Mutations in an antibody Fv modelled against 4-oxalocrotonate tautomerase

The starting design was an antibody Fv, made of heavy-chain (HC) and light-chain (LC) variable domains, that had no well-defined position on its target, bacterial 4-oxalocrotonate tautomerase. All structures and binding effects described here were computed, not measured. Residues are numbered sequentially along each chain, without an antibody numbering scheme.

Target: MPFVNIRIVKEVIAADPAGKKADIAKKVTAAIMDATGLSNDDVWVVFEEVNARDWYVGGTDVETLRKG

Starting design: VH: DVQLKQSGSSLVQPSQSLSVTCTVSGFSLTDYDVHWVRQSPGKGLEWLGVIYAGGRLRYNAAFISRLSITKDNSKSQVFFKMNSLQARDTAIYYCARESIDEFYYIRIDYWGQGTSVTVSS VL: DIQVTQTPSSLSASLGGKVTITCKTSQDIDKFLAWYQHKPGKGPRLLIHYADKLQPGIPSRFSGSGSGRDYSFSISNLEPEDIATYYCLQYYDGYTFGGGTKLEIK

Co-folded model of the target and the binder:
Amino acid sequence: MPFVNIRIVKEVIAADPAGKKADIAKKVTAAIMDATGLSNDDVWVVFEEVNARDWYVGGTDVETLRKG
Amino acid sequence: DVQLKQSGSSLVQPSQSLSVTCTVSGFSLTDYDVHWVRQSPGKGLEWLGVIYAGGRLRYNAAFISRLSITKDNSKSQVFFKMNSLQARDTAIYYCARESIDEFYYIRIDYWGQGTSVTVSS
Amino acid sequence: DIQVTQTPSSLSASLGGKVTITCKTSQDIDKFLAWYQHKPGKGPRLLIHYADKLQPGIPSRFSGSGSGRDYSFSISNLEPEDIATYYCLQYYDGYTFGGGTKLEIK
């Protein structure tokens, strides 16, 4: 049973977090079903929203990178 | 050059429908979300709805029963329709682009010139 | 729906002075708040996004601050071109404008 864990910076889904997550989950599920022949219920998608200050790239957090 | 050009001013009779066309240039509707906002003397700015780049919609709950937003990506046009207008719907209606930059800052950054709509009394 | 209460509804101030406008929200919006300037005959102009980030091209005399449910916007060294109505916009979930603040120069 495929399990997809999606960590996403909150700004990407701002103003429509529930709607955007639902749309992403639907499209990811459809892609896996198309590629594997699995049913809709076999694909599980979980979201973890992350603050930019908690997401690091090369030792620098995204909130700091955004200041530039 | 990013531009949003709206269809001209309208005089609308009560209970009739408003249609506004927003023609965009300098960007693709497949890449950017387009919002509709109005400014009325009594309530100032009100957000009405958005059509996302992918075609999904979200409406302000207060308007959802009488609002329809569609688009034609190949013509670079967004279509706004609102039914059952009343005097309180007299306002300037704007289309506007939302963008996200490389640092994920979401902004409604470019606005049309506005379409003045008067609902006759 | 997230409610936004903007105060004051109007302000009168002297050139060169400073004004402060506040927006309070019905729930924590995690700094997803913008400030707009609106003048008659023009579309709204974005000044500040993410509570305190100045939009490129906007003078530094405009500033924003706040977190949680409480946000502030200030204009220092007021100029005649600042005569406008100012709005906050929450964009955490849905989009909700504040009621606006009409700024006049006395």

Step 1. Where LC D30→N was made in CDR-L1, predicted affinity slipped. The mutation removed a negative charge with little change in size. Neither version could be placed reliably on the target, so no contact explained the loss. The starting design remained the running best.

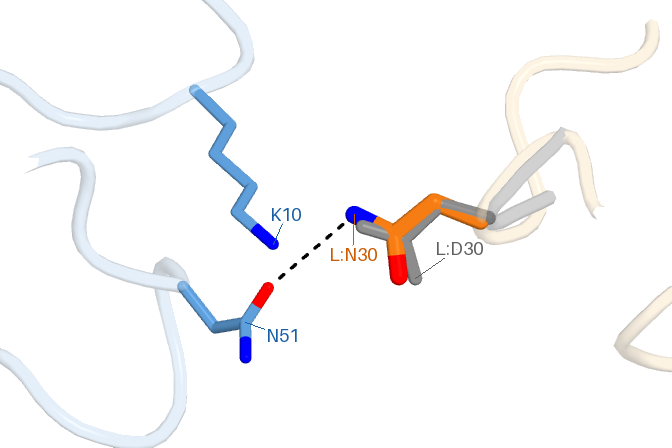
LC D30→N with target K10 and N51; in the close-ups, the old side chain is gray, the new one orange and target residues blue. Here and below, any dashes link polar atoms that lie close in one sampled model; only those that persist from model to model count as bonds in the text.

Step 2. LC Y95→V, in CDR-L3, left predicted binding essentially unchanged. The smaller valine only grazed target A15, and the tyrosine had no reliable pose to compare it with. The mutation was not kept.

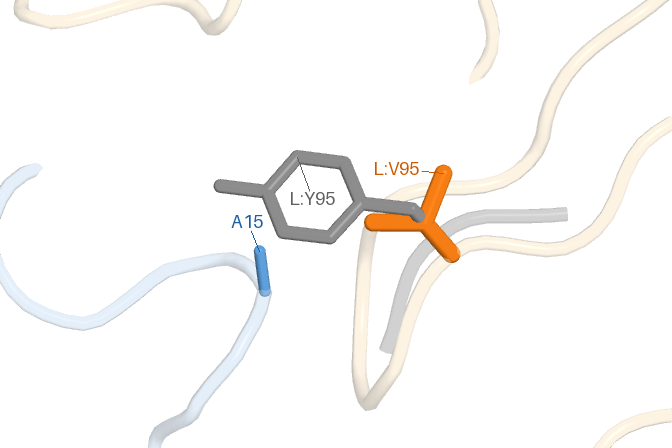
LC Y95→V with target A15.

Step 3. The LC D93→G variant was predicted to engage the target less strongly than the running best did. Glycine removed an acidic side chain from CDR-L3 and may have loosened the loop, but the placement stayed uncertain and offered no explanation. D93 was retained.

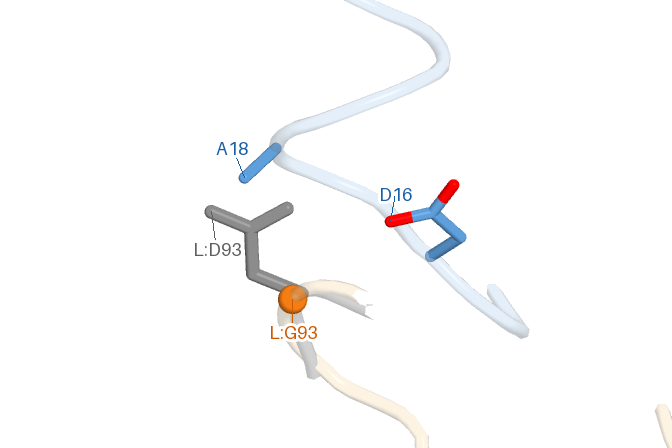
LC D93→G with target D16 and A18, the old binder superimposed on the new pose.

Step 4. For HC Y104→D, LC F32→K and LC K53→D together, predicted binding was lower. Two aromatic residues, in CDR-H3 and CDR-L1, became charged, and a charge in CDR-L2 was reversed. No dependable pose emerged and no single mutation could be blamed. All three were discarded.

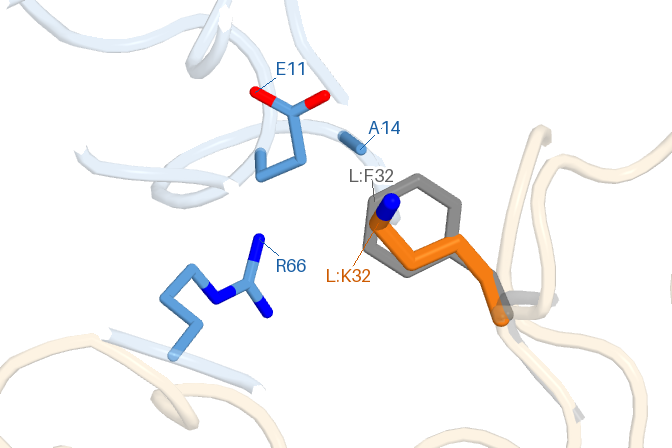
LC F32→K with target E11, A14 and R66, the old binder superimposed on the new pose.

Step 5. Where HC R56→L was made in CDR-H2, predicted affinity stayed about the same. The arginine had no settled contacts, whereas the leucine lay against A22, D23 and K26 on a target helix and formed a backbone hydrogen bond to D23. These contacts brought no clear benefit, and the starting design stayed in place.

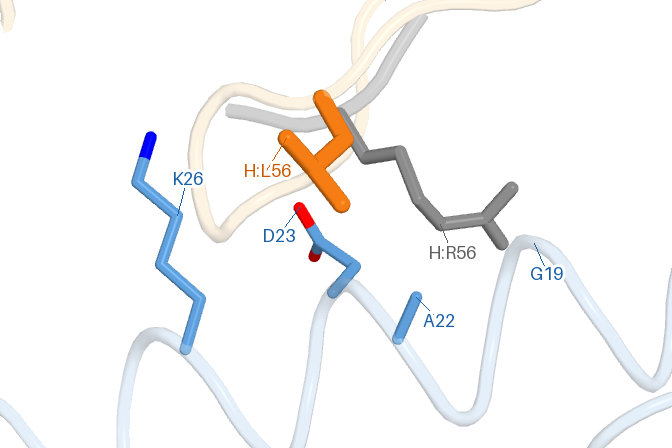
HC R56→L with target G19, A22, D23 and K26, the old binder superimposed on the new pose.

Step 6. HC Y105→F and LC K53→F together strengthened predicted binding. The Fv now took up a defined pose, with HC F105 in CDR-H3 resting against target R66 and LC F53 in CDR-L2 against target R66 and K67. Phenylalanine can lie along the long side chains of basic residues, and removing the LC lysine may have relieved repulsion from them. The two contributions were not separated, and the pair became the running best.

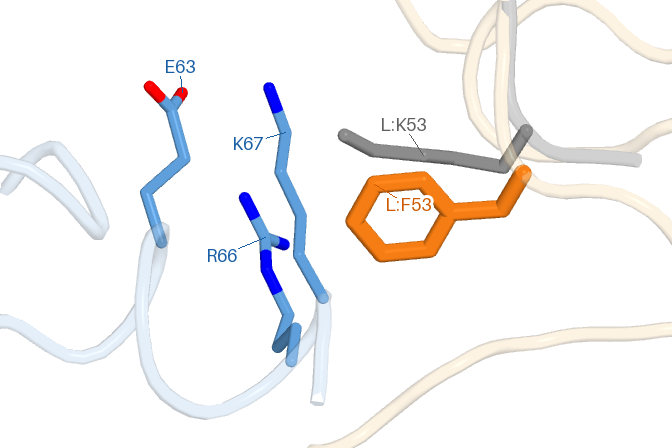
LC K53→F with target E63, R66 and K67.

Step 7. The variant combining HC Y104→V, LC D30→W and LC Y92→S was predicted to engage the target far less strongly than the running best did. Beforehand, HC Y104 had touched target V12, LC D30 had formed a salt bridge with target K10, and LC Y92 had shared a main-chain hydrogen bond with target A15. Afterwards the pose was no longer reliable. Losing the charge pair or either ring could have been responsible, and the set was dropped.

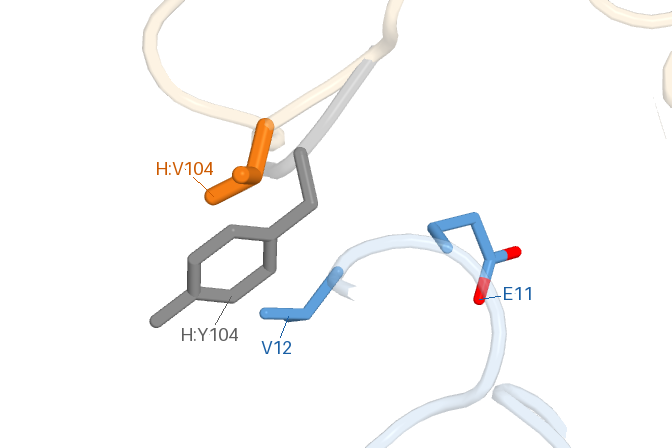
HC Y104→V with target E11 and V12, the variant superimposed on the earlier design's pose.

Step 8. For HC I106→M, in CDR-H3, predicted binding was higher. Isoleucine had contacted target A14, while methionine reached both V12 and A14, and LC Y50 gained contact with target E63. The longer, more flexible side chain appeared to cover this small nonpolar patch better in this pose. It was carried forward.

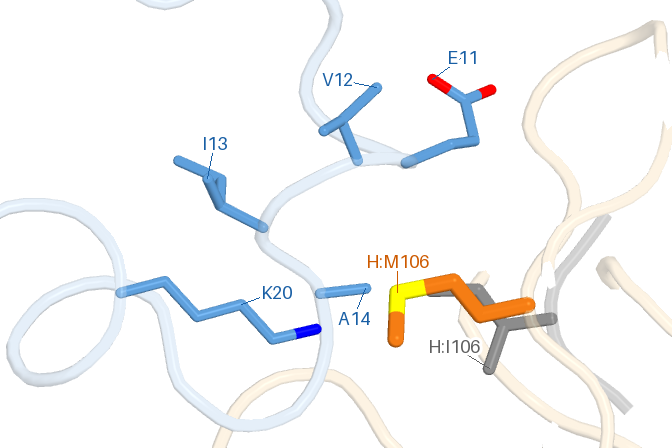
HC I106→M with target E11, V12, I13, A14 and K20.

Step 9. Where HC R56→M, LC F32→N and LC Y91→F were combined, predicted affinity fell. HC R56 had formed a salt bridge with target D16 and touched G19 and D23. In a shifted pose, methionine instead met target A22, D23 and K26, with a backbone hydrogen bond to D23. LC N32 lost the ring's contacts with target K10, E11 and A14. LC F91, in CDR-L3, touched target A15 but lacked the tyrosine's A14 contact and main-chain bond to A15.

Elsewhere, HC T30 gained a backbone hydrogen bond to target K27, and HC D33 paired with target K20 but came near the like-charged D23. Hydrogen bonds from HC F103 to target R66 and from LC Y50 to target E63 disappeared. The losses apparently outweighed the gains, and none of the mutations was kept.

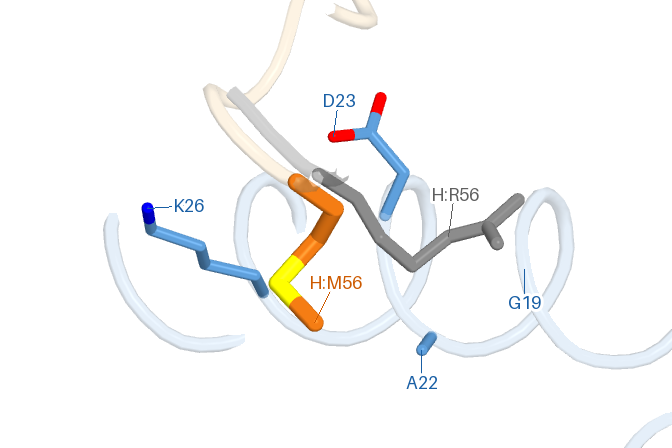
HC R56→M with target G19, A22, D23 and K26, the old binder superimposed on the new pose.

Step 10. HC Y52→R, LC D52→Q and LC Y91→F together weakened predicted binding. In CDR-H2, Y52 had hydrogen-bonded to target D16 and lain against D16 and K20, whereas arginine put a positive charge beside K20. LC Q52 lost only a marginal contact with target K67, and LC F91 preserved the tyrosine's contacts with target A14 and A15. Some packing was gained elsewhere, but the HC F103 and LC Y50 hydrogen bonds were again lost. The arginine was the likeliest cause, although it was not tested alone. The set was rejected.

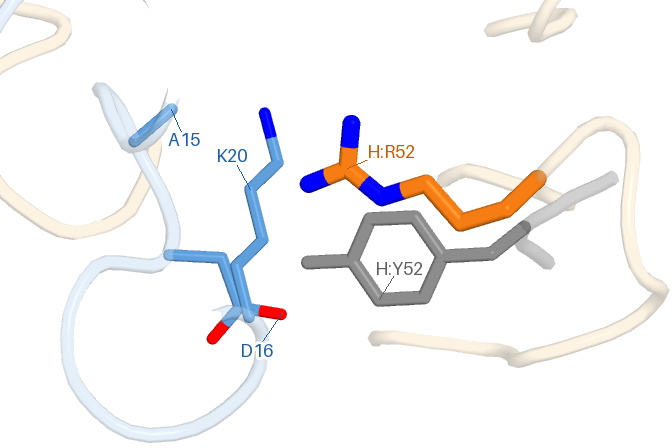
HC Y52→R with target A15, D16 and K20.

Step 11. The HC R56→L variant was predicted to engage the target far less strongly than the running best did. The salt bridge to target D16 and the contacts with G19 and D23 were lost, and no reliable pose remained. The same mutation had been neutral in step 5, which suggested that the current arrangement had come to depend on the arginine. R56 was retained.

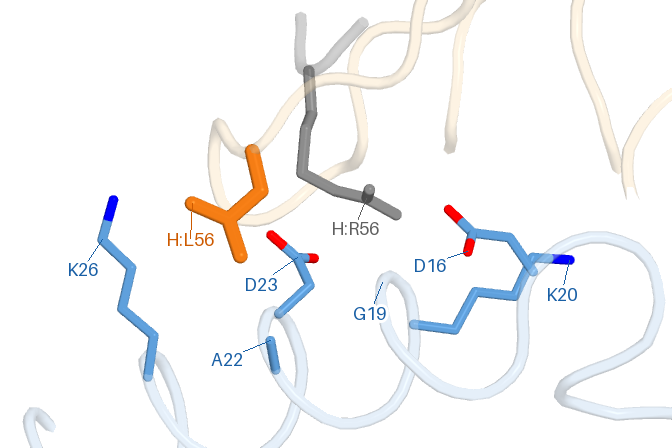
HC R56→L with target D16, G19, K20, A22, D23 and K26.

Step 12. For LC F32→Y, predicted binding was much lower. Phenylalanine had sat against target K10, E11 and A14, and with tyrosine the Fv could no longer be placed with confidence. The added hydroxyl may have been too bulky or too polar for that spot. F32 was kept.

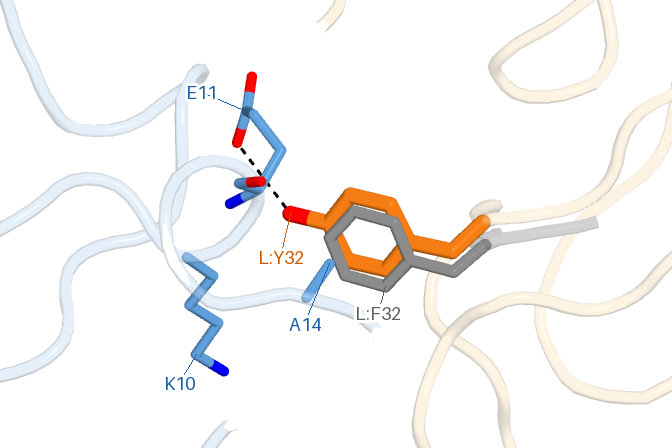
LC F32→Y with target K10, E11 and A14.

Step 13. Where HC R56→L, HC R58→L and HC Y104→F were made together, predicted affinity climbed. Both CDR-H2 arginines gave up salt bridges to target D16, and R58 also lost a hydrogen bond to the target A15 backbone. The pose shifted: L56 settled against target A22, D23 and K26 with a backbone hydrogen bond to D23, while L58 stayed against D16. F104 reached target V9, V12, W55 and V62, where tyrosine had touched only V12.

HC T30 gained a backbone hydrogen bond to target K27 and HC Y52 reached target G19. Against this, HC D33 neared the like-charged target D23, LC F32 lost target K10, and LC Y50 lost target E63. Broader hydrophobic burial plausibly compensated for the salt bridges, though no mutation could be credited alone. Leucine at HC 56, costly by itself in step 11, was accommodated in this combination, which became the running best.

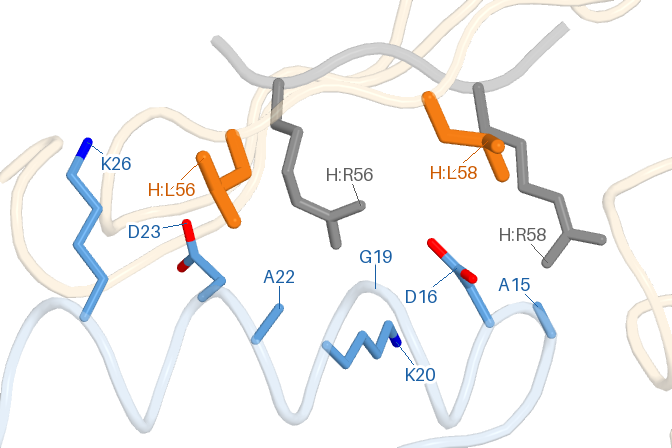
HC R56→L and HC R58→L with target A15, D16, G19, K20, A22, D23 and K26.

Step 14. HC M106→I, a reversal of step 8, strengthened predicted binding. After the shift in pose, methionine had only brushed target E11 and K20, whereas isoleucine contacted V12 and A14. In both comparisons the preferred residue was the one reaching both V12 and A14, so the better shape seemed to depend on the pose. Isoleucine was carried forward.

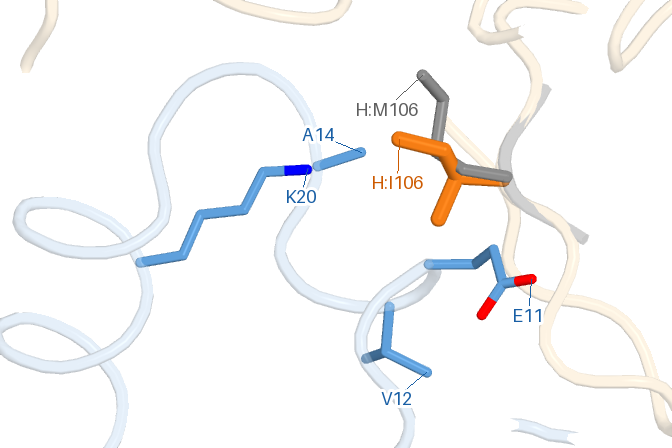
HC M106→I with target E11, V12, A14 and K20.

Step 15. The LC Y91→L variant was predicted to engage the target less strongly than the running best did. Leucine kept the main-chain hydrogen bond with target A15 but lost contact with A14, which a new contact between HC F105 and target E11 apparently did not offset. A ring seemed better able to reach A14, although phenylalanine had done so only in step 10 and not in step 9. Y91 was retained.

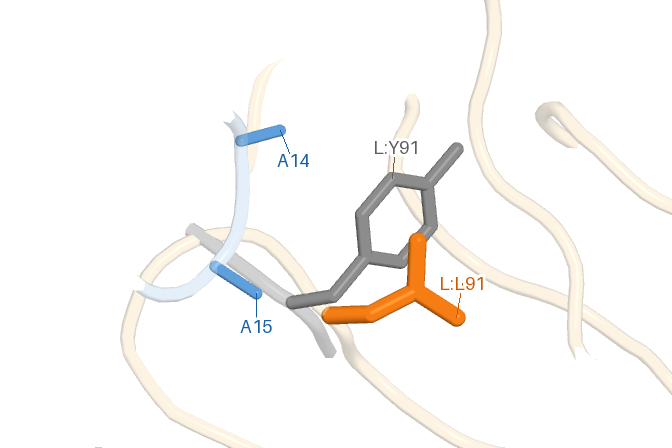
LC Y91→L with target A14 and A15.

The best design overall came from step 14 and carried HC R56→L, R58→L, Y104→F and Y105→F with LC K53→F. It had a confidently modelled interface and was predicted to bind far better than the starting design.

Final design: VH: DVQLKQSGSSLVQPSQSLSVTCTVSGFSLTDYDVHWVRQSPGKGLEWLGVIYAGGLLLYNAAFISRLSITKDNSKSQVFFKMNSLQARDTAIYYCARESIDEFFFIRIDYWGQGTSVTVSS VL: DIQVTQTPSSLSASLGGKVTITCKTSQDIDKFLAWYQHKPGKGPRLLIHYADFLQPGIPSRFSGSGSGRDYSFSISNLEPEDIATYYCLQYYDGYTFGGGTKLEIK

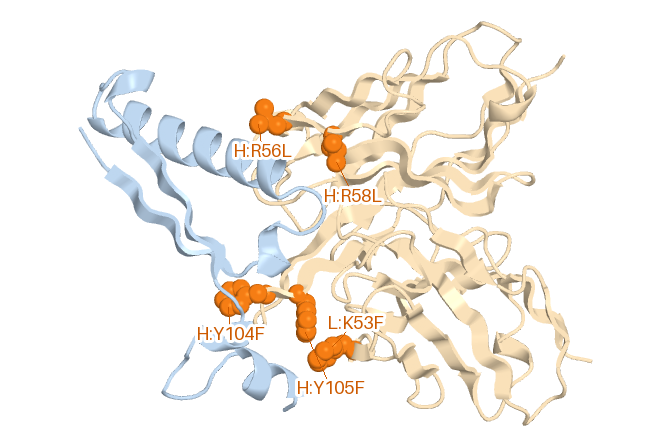
The whole final complex, with the target pale blue, the binder pale orange and side chains that differ from the start as orange spheres.

For this target, the predictions favored nonpolar coverage by CDR-H3: phenylalanine at HC 104 against target V9, V12, W55 and V62, with HC I100 on V12 and an aliphatic residue at HC 106 reaching both V12 and A14. Target R66 was met by phenylalanines at HC 103, HC 105 and LC 53. Around target A14 and A15, the models favored phenylalanine at LC 32 and tyrosine at LC 91, supported by main-chain hydrogen bonds from LC Y91 and G94 to A15.

On the target's D16 to K27 stretch, the favored design placed tyrosine at HC 52 and leucines at HC 56 and 58, the leucines having helped only as a pair introduced with HC F104. HC T30, G54, G55 and L56 supplied backbone hydrogen bonds, and HC E98 paired with target K20, while HC D33 remained close to the like-charged target D23.

The predictions argued against a hydroxyl on the LC 32 ring, leucine at LC 91, asparagine at LC 30, glycine at LC 93, and removing the HC R56 salt bridge without compensating changes. Less certainly, since they were tested only in combinations, they disfavored a positive charge at HC 52 and small or charged replacements for the rings at HC 104 and LC 32.